Substitutions in a minibinder against a Glycomyces Wbl-type protein

The target was a 4Fe-4S Wbl-type domain-containing protein from Glycomyces.

Target sequence: MSDETVQVLAAIGAAEAEHLDTSTDDLLLQVTSEEAHCIPPVKLRADKKLEFMDRWIAPEESHPHMLQHRYEERVAMVAARLCAPCAIKTECLALAARLPGYYNGWIRGGLTPAQRALTLDDLIETAGEGR

Starting binder sequence: MDEFDEGLEILKELEKENPKFSPILRFFIDLYEAYKASKSKKNTRKSEIFKDQLEVLFSAAKKILFRILRRRR

Folding the sequences together gives this model.
């Protein structure tokens, strides 16, 4: 838990730093471009575009037949794999950091909504150290 | 907003007129069509996810959209 939280916070911070000089409008144009792996191909019929986009909808928060920590690990692996081929993954993370809530309900930037919602306070609370 | 498909037709016209901005305009169109499709199938969870994304995209893209609309005759 705390190792994942550190890794997630570090990845978001690195993406923000990498794209510090890029405007929010330019990031938005990039994440909606043809470079984005989660944008459906133009030629798909509407019902196929819906099926395509469904793959990036965030999964349920729990699984009835799996320990919660194993389920969360598996969901994190799925999110990482879905976005791994995307050339603009770090642009996606940078945009998410600038526009909180923009990607609610979606896997984007290799992370789930729960992972993107992690904060420094969550790390401190998980470690059991007082502030 | 559901009562007027005119917005969808305007977005399609804007896409044809503005190839530089075609990808973001196409994504608007795709989200709107996905919202309509999920709503007609009575999938409340998916329709809300598509609707929320459309609203947030519109809010985030306001300056881009205003620039596109200014170029229109």
């Amino acid at each position: 838990m705390s190792d994942e939280t550190v890794q997630v916070l570090a990845a978001i911070g690195a993406a923000e730093a990498e794209h510090l000089d890029t405007s929010t409008d330019d990031l938005l144009l990039q994440v909606t471009s043809e470079e984005a792996h989660c944008i459906p191909p133009v030629k798909l019929r509407a019902d196929k575009k819906l099926e395509f986009m469904d793959r990036w909808i965030a999964p349920e928060e729990s699984h009835p037949h799996m320990l919660q920590h194993r389920y969360e690990e598996r969901v994190a692996m799925v999110a990482a794999r879905l976005c791994a081929p995307c050339a603009i993954k770090t642009e996606c993370l940078a945009l998410a950091a600038r526009l909180p809530g923009y990607y609610n309900g979606w896997i984007r930037g290799g992370l789930t909504p729960a992972q993107r919602a992690l904060t420094l306070d969550d790390l401190i609370e998980t470690a059991g150290e007082g502030r | 907003m559901d009562e007027f498909d005119e917005g969808l037709e305007i977005l399609k016209e804007l896409e044809k007129e503005n190839p530089k901005f075609s990808p973001i305009l196409r994504f608007f169109i795709d989200l709107y069509e996905a919202y309509k499709a999920s709503k007609s199938k009575k999938n409340t969870r998916k329709s809300e996810i598509f609707k929320d994304q459309l609203e947030v995209l519109f809010s985030a893209a306001k300056k881009i959209l205003f620039r596109i609309l200014r170029r229109r005759r």

All structures and binding outcomes here were computed rather than measured.

The first design changed binder leucine 31 to glutamate, and computed binding went down sharply. Both side chains only grazed target Met53, although binder Phe21 lost its contact with target Leu29. These contacts hardly explain so large a drop, but a carboxylate may have been costly in nonpolar surroundings.

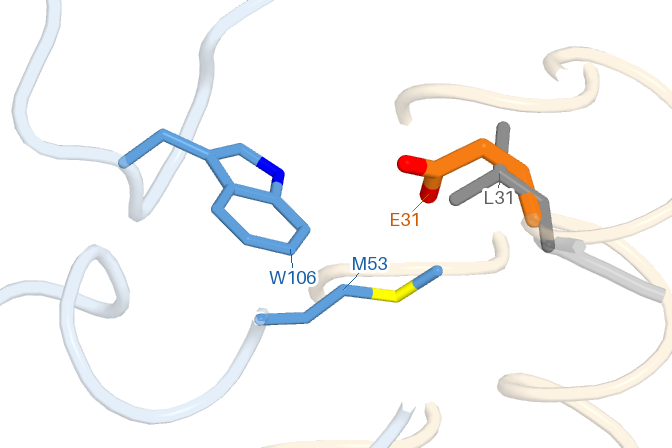
Binder leucine 31 to glutamate near target Met53 and Trp106, with the old side chain gray, the new one orange and target residues blue. Only one of the repeated predictions is pictured each time, with dashes for its possible hydrogen bonds; only those that persist from model to model count as bonds in the text.

Changing phenylalanine 50 to isoleucine and glutamine 53 to tryptophan gave a poorer predicted binder. The phenylalanine had rested against target Leu50, Met53 and Trp106, whereas isoleucine met only Ile57. The new tryptophan lay against target Trp106 and Arg108 but lacked glutamine's hydrogen bond to Trp106. Either loss could have been responsible.

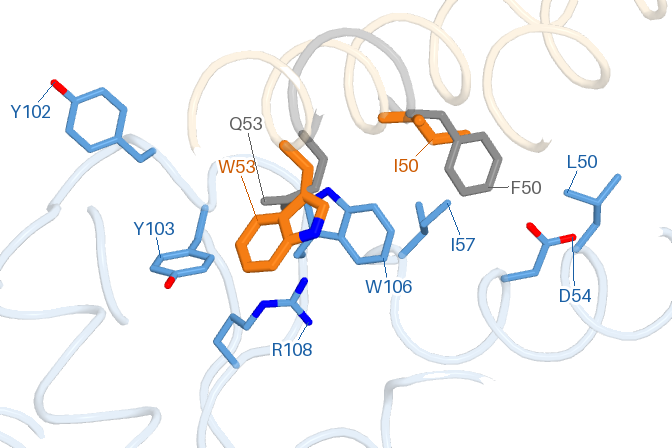
Binder phenylalanine 50 to isoleucine and glutamine 53 to tryptophan, with target residues including Leu50, Ile57, Trp106 and Arg108.

With arginine 26 to asparagine and alanine 60 to serine, the modelled interface improved. The arginine had placed a positive charge near target Lys49, while neutral asparagine just brushed target Val42. Serine gave up alanine's contact with target Tyr102 and only skimmed Leu28. Elsewhere, binder Lys20 and Leu31 settled against target Leu29 and Trp106, respectively. Relief of charge repulsion is a plausible explanation, but neither substitution was tested alone. This became the working design.

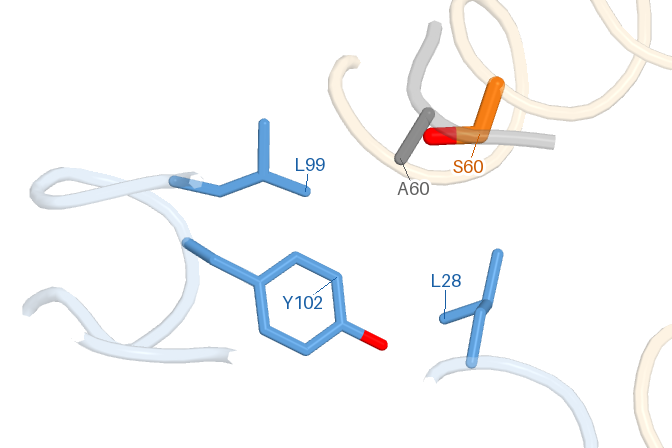
Binder alanine 60 to serine, with target Leu28, Leu99 and Tyr102.

Substituting arginine 45 to tyrosine left computed binding about the same, and the arginine stayed. It had hydrogen-bonded to the backbone of target Ala58 and Pro59 and formed a salt bridge with Glu60. Tyrosine kept only the bond to Ala58, suggesting that the salt bridge was dispensable.

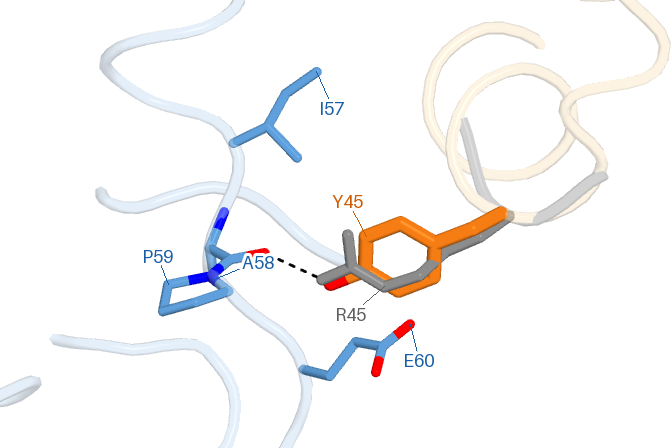
Binder arginine 45 to tyrosine beside target Ala58, Pro59 and Glu60.

Aspartate 30 to tryptophan, together with aspartate 52 to glutamate, was predicted to destabilize the complex. Tryptophan stayed against target Pro40 and Lys49 and reached Met53, but could not maintain the salt bridge to Lys49. Glutamate gained a hydrogen bond to target Asn104, which the aspartate had scarcely reached. The lost charge pair may have outweighed these gains, though the substitutions were not separated.

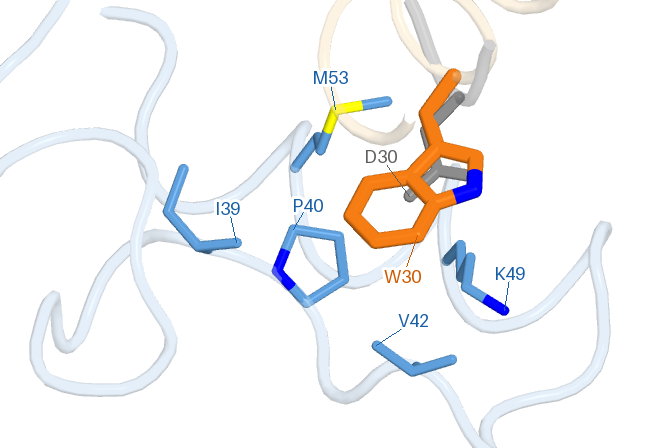
Binder aspartate 30 to tryptophan, with target Pro40, Lys49 and Met53.

Computed binding went up when glutamine 53 was changed to serine. Serine preserved the contact with target Tyr102 and the hydrogen bond to Trp106, and added a hydrogen bond to the Tyr102 backbone. Binder Asp52 now hydrogen-bonded to target Asn104, and binder Asp30 reached target Met53. The short polar side chain probably let this third helix sit more snugly. Ser53 was carried forward into the working design.

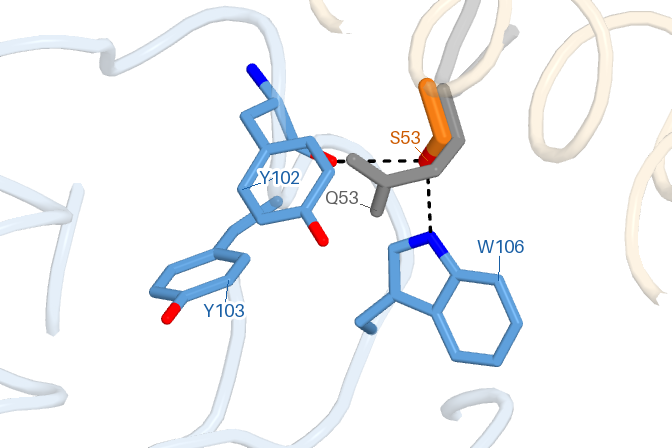
Binder glutamine 53 to serine, with target Tyr102, Tyr103 and Trp106.

A design combining phenylalanine 50 to tryptophan and serine 53 to glutamate was a much poorer predicted binder. Tryptophan added target Met53 to phenylalanine's contacts with Ile57 and Trp106. Glutamate bonded to the backbone of target Tyr103, giving up serine's bonds to Tyr102 and Trp106. Binder Leu31 and Ile49 also came away from target Trp106, so the extra bulk at either position may have disturbed the fit around that ring.

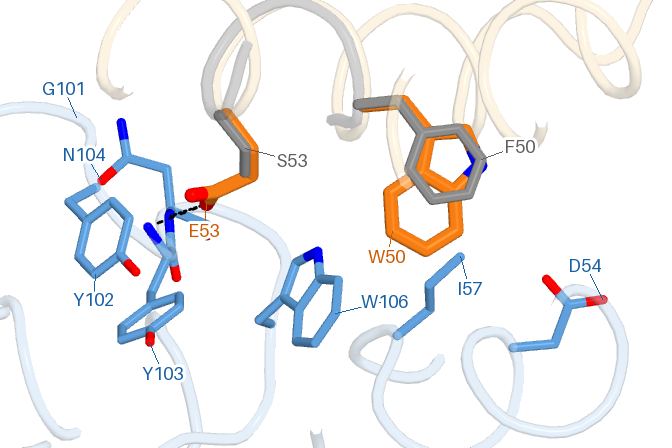
Binder phenylalanine 50 to tryptophan and serine 53 to glutamate, with target Ile57, Tyr102, Tyr103 and Trp106.

The modelled interface deteriorated greatly with isoleucine 24 to alanine. From the binder's second helix, isoleucine had covered target Leu28, Leu29 and Thr32, whereas alanine made only a glancing contact with Thr32. Binder Leu57 also lost target Tyr102. A methyl group was evidently too small to bury this hydrophobic patch on the target helix.

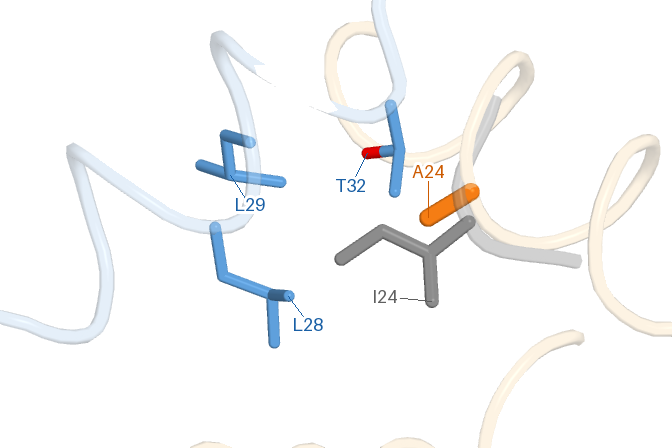
Binder isoleucine 24 to alanine, facing target Leu28, Leu29 and Thr32.

Next door, proline 23 to glycine made little difference to computed binding and was not adopted. Proline had leaned on target Thr32, which glycine hardly reached, so that contact appeared to contribute little.

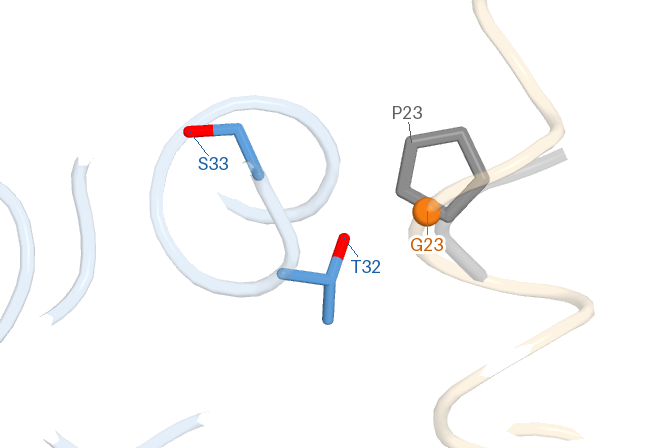
Binder proline 23 to glycine near target Thr32 and Ser33.

Changing alanine 37 to isoleucine left the modelled interface about as good as before. Alanine had been at the edge of contact with target Leu50, and isoleucine engaged both it and Ala46, while binder Asp30 lost target Met53. The added hydrophobic surface brought no net predicted gain, and alanine remained.

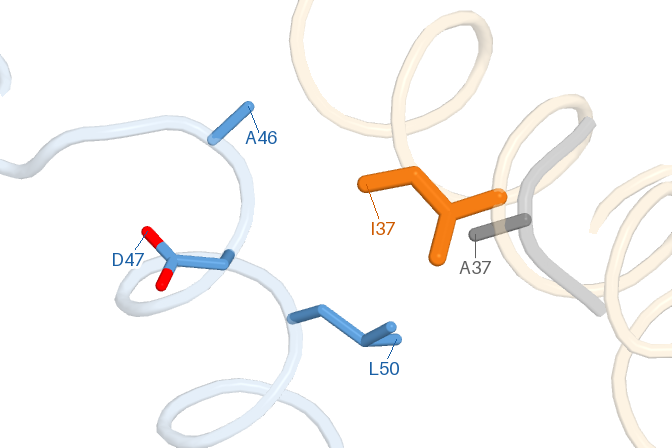
Binder alanine 37 to isoleucine, with target Ala46, Asp47 and Leu50.

Pairing isoleucine 24 to alanine with isoleucine 64 to leucine was predicted to destabilize the complex strongly. Alanine again left target Leu28 and Leu29, while leucine touched target Asp25 just as isoleucine had. Since the alanine alone had caused a large drop, it was probably responsible here too.

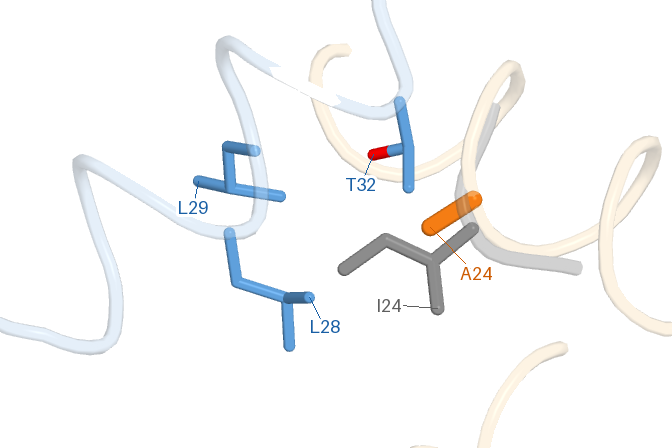
Binder isoleucine 24 to alanine, with target Leu28, Leu29 and Thr32.

Phenylalanine 27 to isoleucine gave a comparable predicted binder, and the working design stood. The ring had contacted target Ile39 and Pro40, and isoleucine kept Ile39 while exchanging Pro40 for Thr32. This site seemed to accept a branched hydrophobic side chain as readily as an aromatic one.

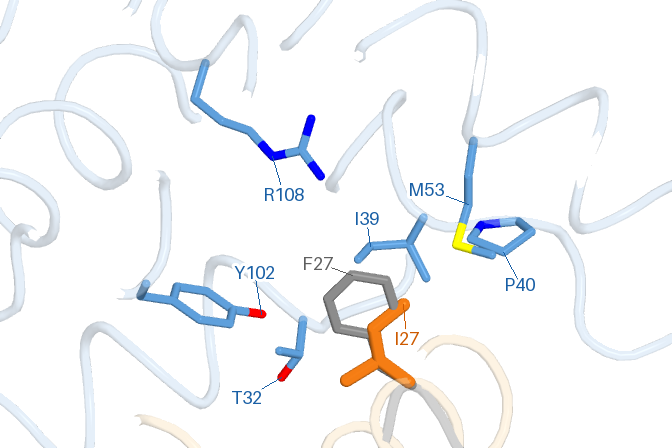
Binder phenylalanine 27 to isoleucine, with target Thr32, Ile39 and Pro40.

When aspartate 52 was changed to tyrosine, computed binding went down. Tyrosine lay against target Gly101 and Asn104 but lacked aspartate's hydrogen bond to Asn104, and binder Val56 lost its contact with target Gly101. The ring may have crowded this target loop while giving up a useful polar interaction.

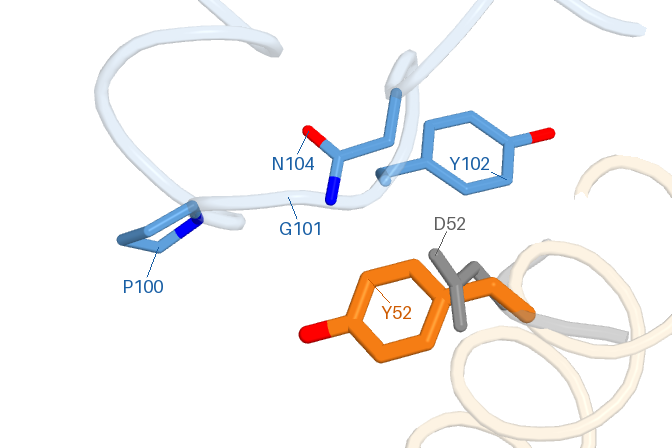
Binder aspartate 52 to tyrosine beside target Gly101 and Asn104.

Lysine 46 to isoleucine with aspartate 52 to asparagine made the modelled interface deteriorate. Isoleucine retained lysine's contact with target Ile57 but not its salt bridge to Asp54. Asparagine, although similar in size to aspartate, lost the bond to target Asn104 and found no consistent partner. Either missing polar interaction could account for the result.

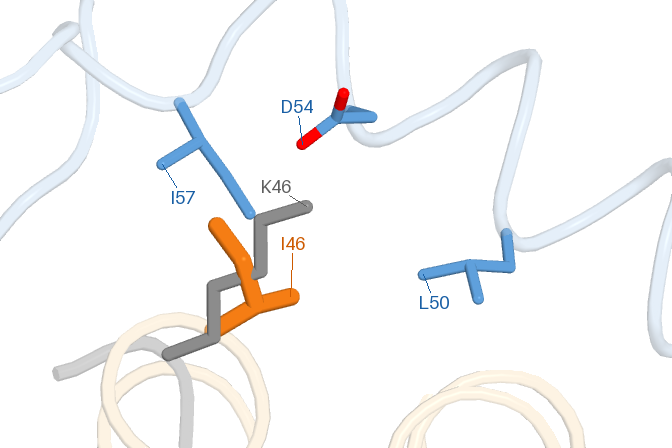
Binder lysine 46 to isoleucine, with target Leu50, Asp54 and Ile57.

The combination of aspartate 30 to glutamate and alanine 34 to glutamine was a far poorer predicted binder. Glutamate preserved the salt bridge to target Lys49 and the contact with Met53, but it and binder Phe27 both lost target Pro40. Glutamine pressed against target Leu50 and Met53, which alanine had only brushed. The longer side chains may have crowded this face or buried polar atoms, but the contacts do not readily explain the size of the drop.

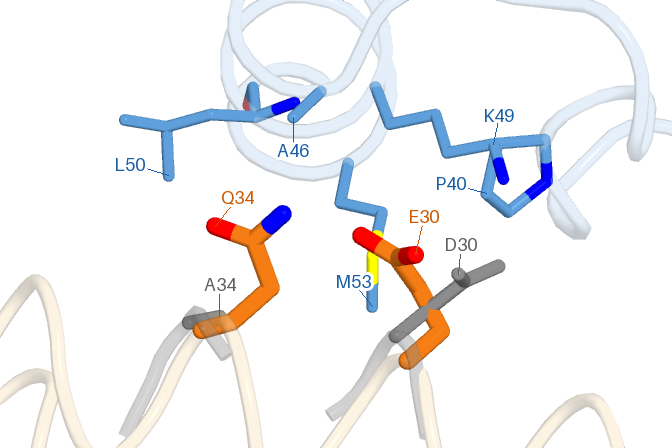
Binder aspartate 30 to glutamate and alanine 34 to glutamine, with target Pro40, Lys49, Leu50 and Met53.

Phenylalanine 27 to methionine and valine 56 to phenylalanine were together predicted to destabilize the complex. Methionine held target Ile39 but not Pro40. The new phenylalanine kept valine's contacts with target Leu99 and Tyr102 but lost Gly101, and binder Asp52 no longer hydrogen-bonded to target Asn104. The ring may have fitted that loop less well, though methionine could also have contributed.

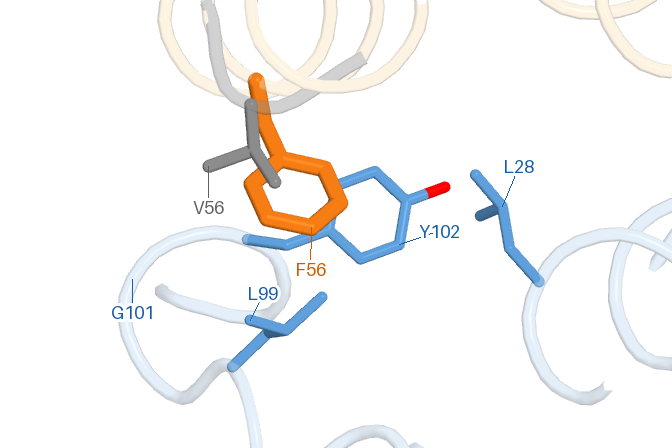
Binder valine 56 to phenylalanine, with target Leu99, Gly101 and Tyr102.

With arginine 45 to methionine, computed binding went down. Methionine made no lasting contact, abandoning the backbone of target Ala58 and Pro59 as well as the salt bridge to Glu60. Tyrosine had kept the Ala58 bond and been tolerated, so hydrogen bonding to this backbone probably mattered more than charge.

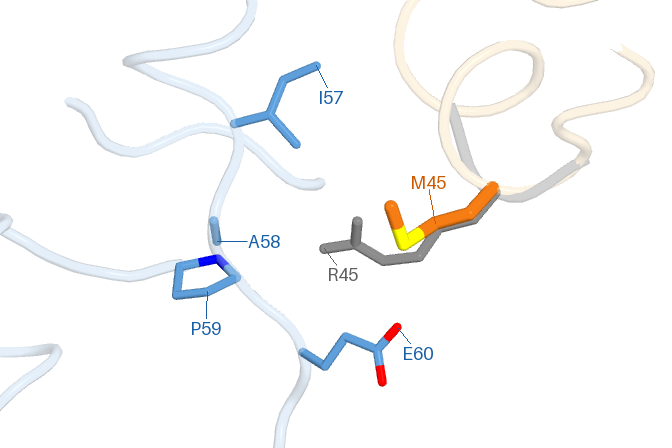
Binder arginine 45 to methionine near target Ala58, Pro59 and Glu60.

Aspartate 30 to glutamate with serine 53 to phenylalanine made the modelled interface deteriorate severely. Glutamate kept the salt bridge to target Lys49 but lost Pro40 and Met53. Phenylalanine touched target Tyr102, Trp106 and Arg108 but could not supply serine's hydrogen bonds, and binder Val56 and Leu57 lost target Leu99 and Tyr102, respectively. The ring may have pushed the helix away, but glutamate 30 had also appeared in an earlier large drop, so neither could be singled out.

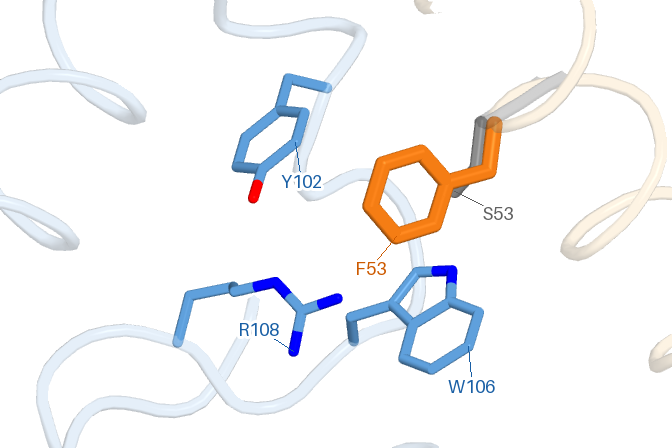
Binder serine 53 to phenylalanine among target Tyr102, Trp106 and Arg108.

Changing isoleucine 49 to valine and arginine 67 to alanine left computed binding essentially level, and neither was kept. Valine preserved the contacts with target Gly105 and Trp106 and added Ile57. Alanine lost arginine's salt bridge to target Asp25. That bridge seemed expendable, unless valine compensated for it.

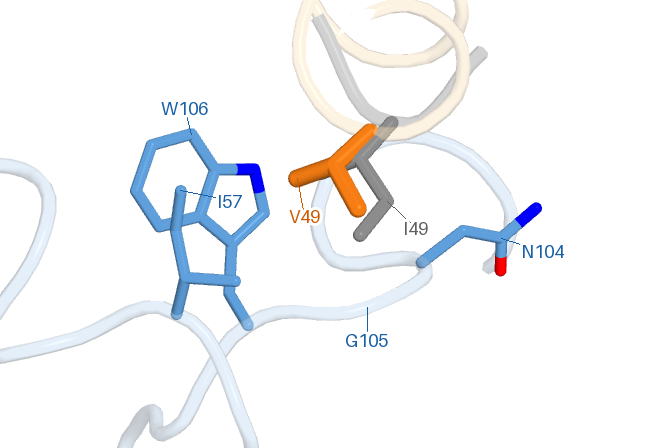
Binder isoleucine 49 to valine, with target Ile57, Gly105 and Trp106.

The best design overall carried arginine 26 to asparagine, alanine 60 to serine and glutamine 53 to serine. It was a far better predicted binder than the starting sequence, with a confidently modelled interface.

Final binder sequence: MDEFDEGLEILKELEKENPKFSPILNFFIDLYEAYKASKSKKNTRKSEIFKDSLEVLFSSAKKILFRILRRRR

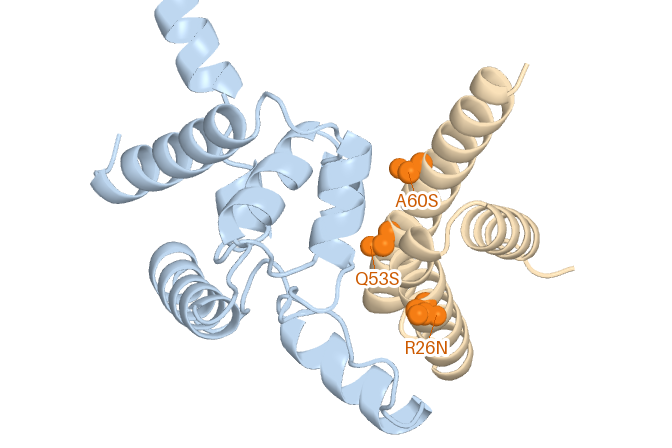
The final complex, with the target pale blue, the binder pale orange and side chains that differ from the start as orange spheres.

Against this target, the predictions favor hydrophobic cover from the binder's second helix. Position 24 needs a substantial nonpolar side chain, such as isoleucine, over target Leu28, Leu29 and Thr32, and position 31 favors leucine over glutamate near target Trp106. Position 27 accepts phenylalanine or isoleucine against target Ile39. Near target Lys49, paired substitutions tentatively favor aspartate at binder position 30 and a neutral residue at 26.

On the third helix, the predictions favor serine at 53, bonding to target Tyr102 and Trp106, aspartate at 52 for target Asn104, and a side chain at 45 that can hydrogen-bond to the backbone of target Ala58. Binder Ile49, Phe50, Val56 and Leu57 provide the surrounding nonpolar contacts, and Lys46 pairs with target Asp54, although none of these was tested alone. The clearest things to avoid are alanine at binder position 24, glutamate at 31, methionine at 45 and tyrosine at 52. Larger side chains at 30, 34, 53 and 56 also call for caution, since each appeared in a paired design whose computed binding went down.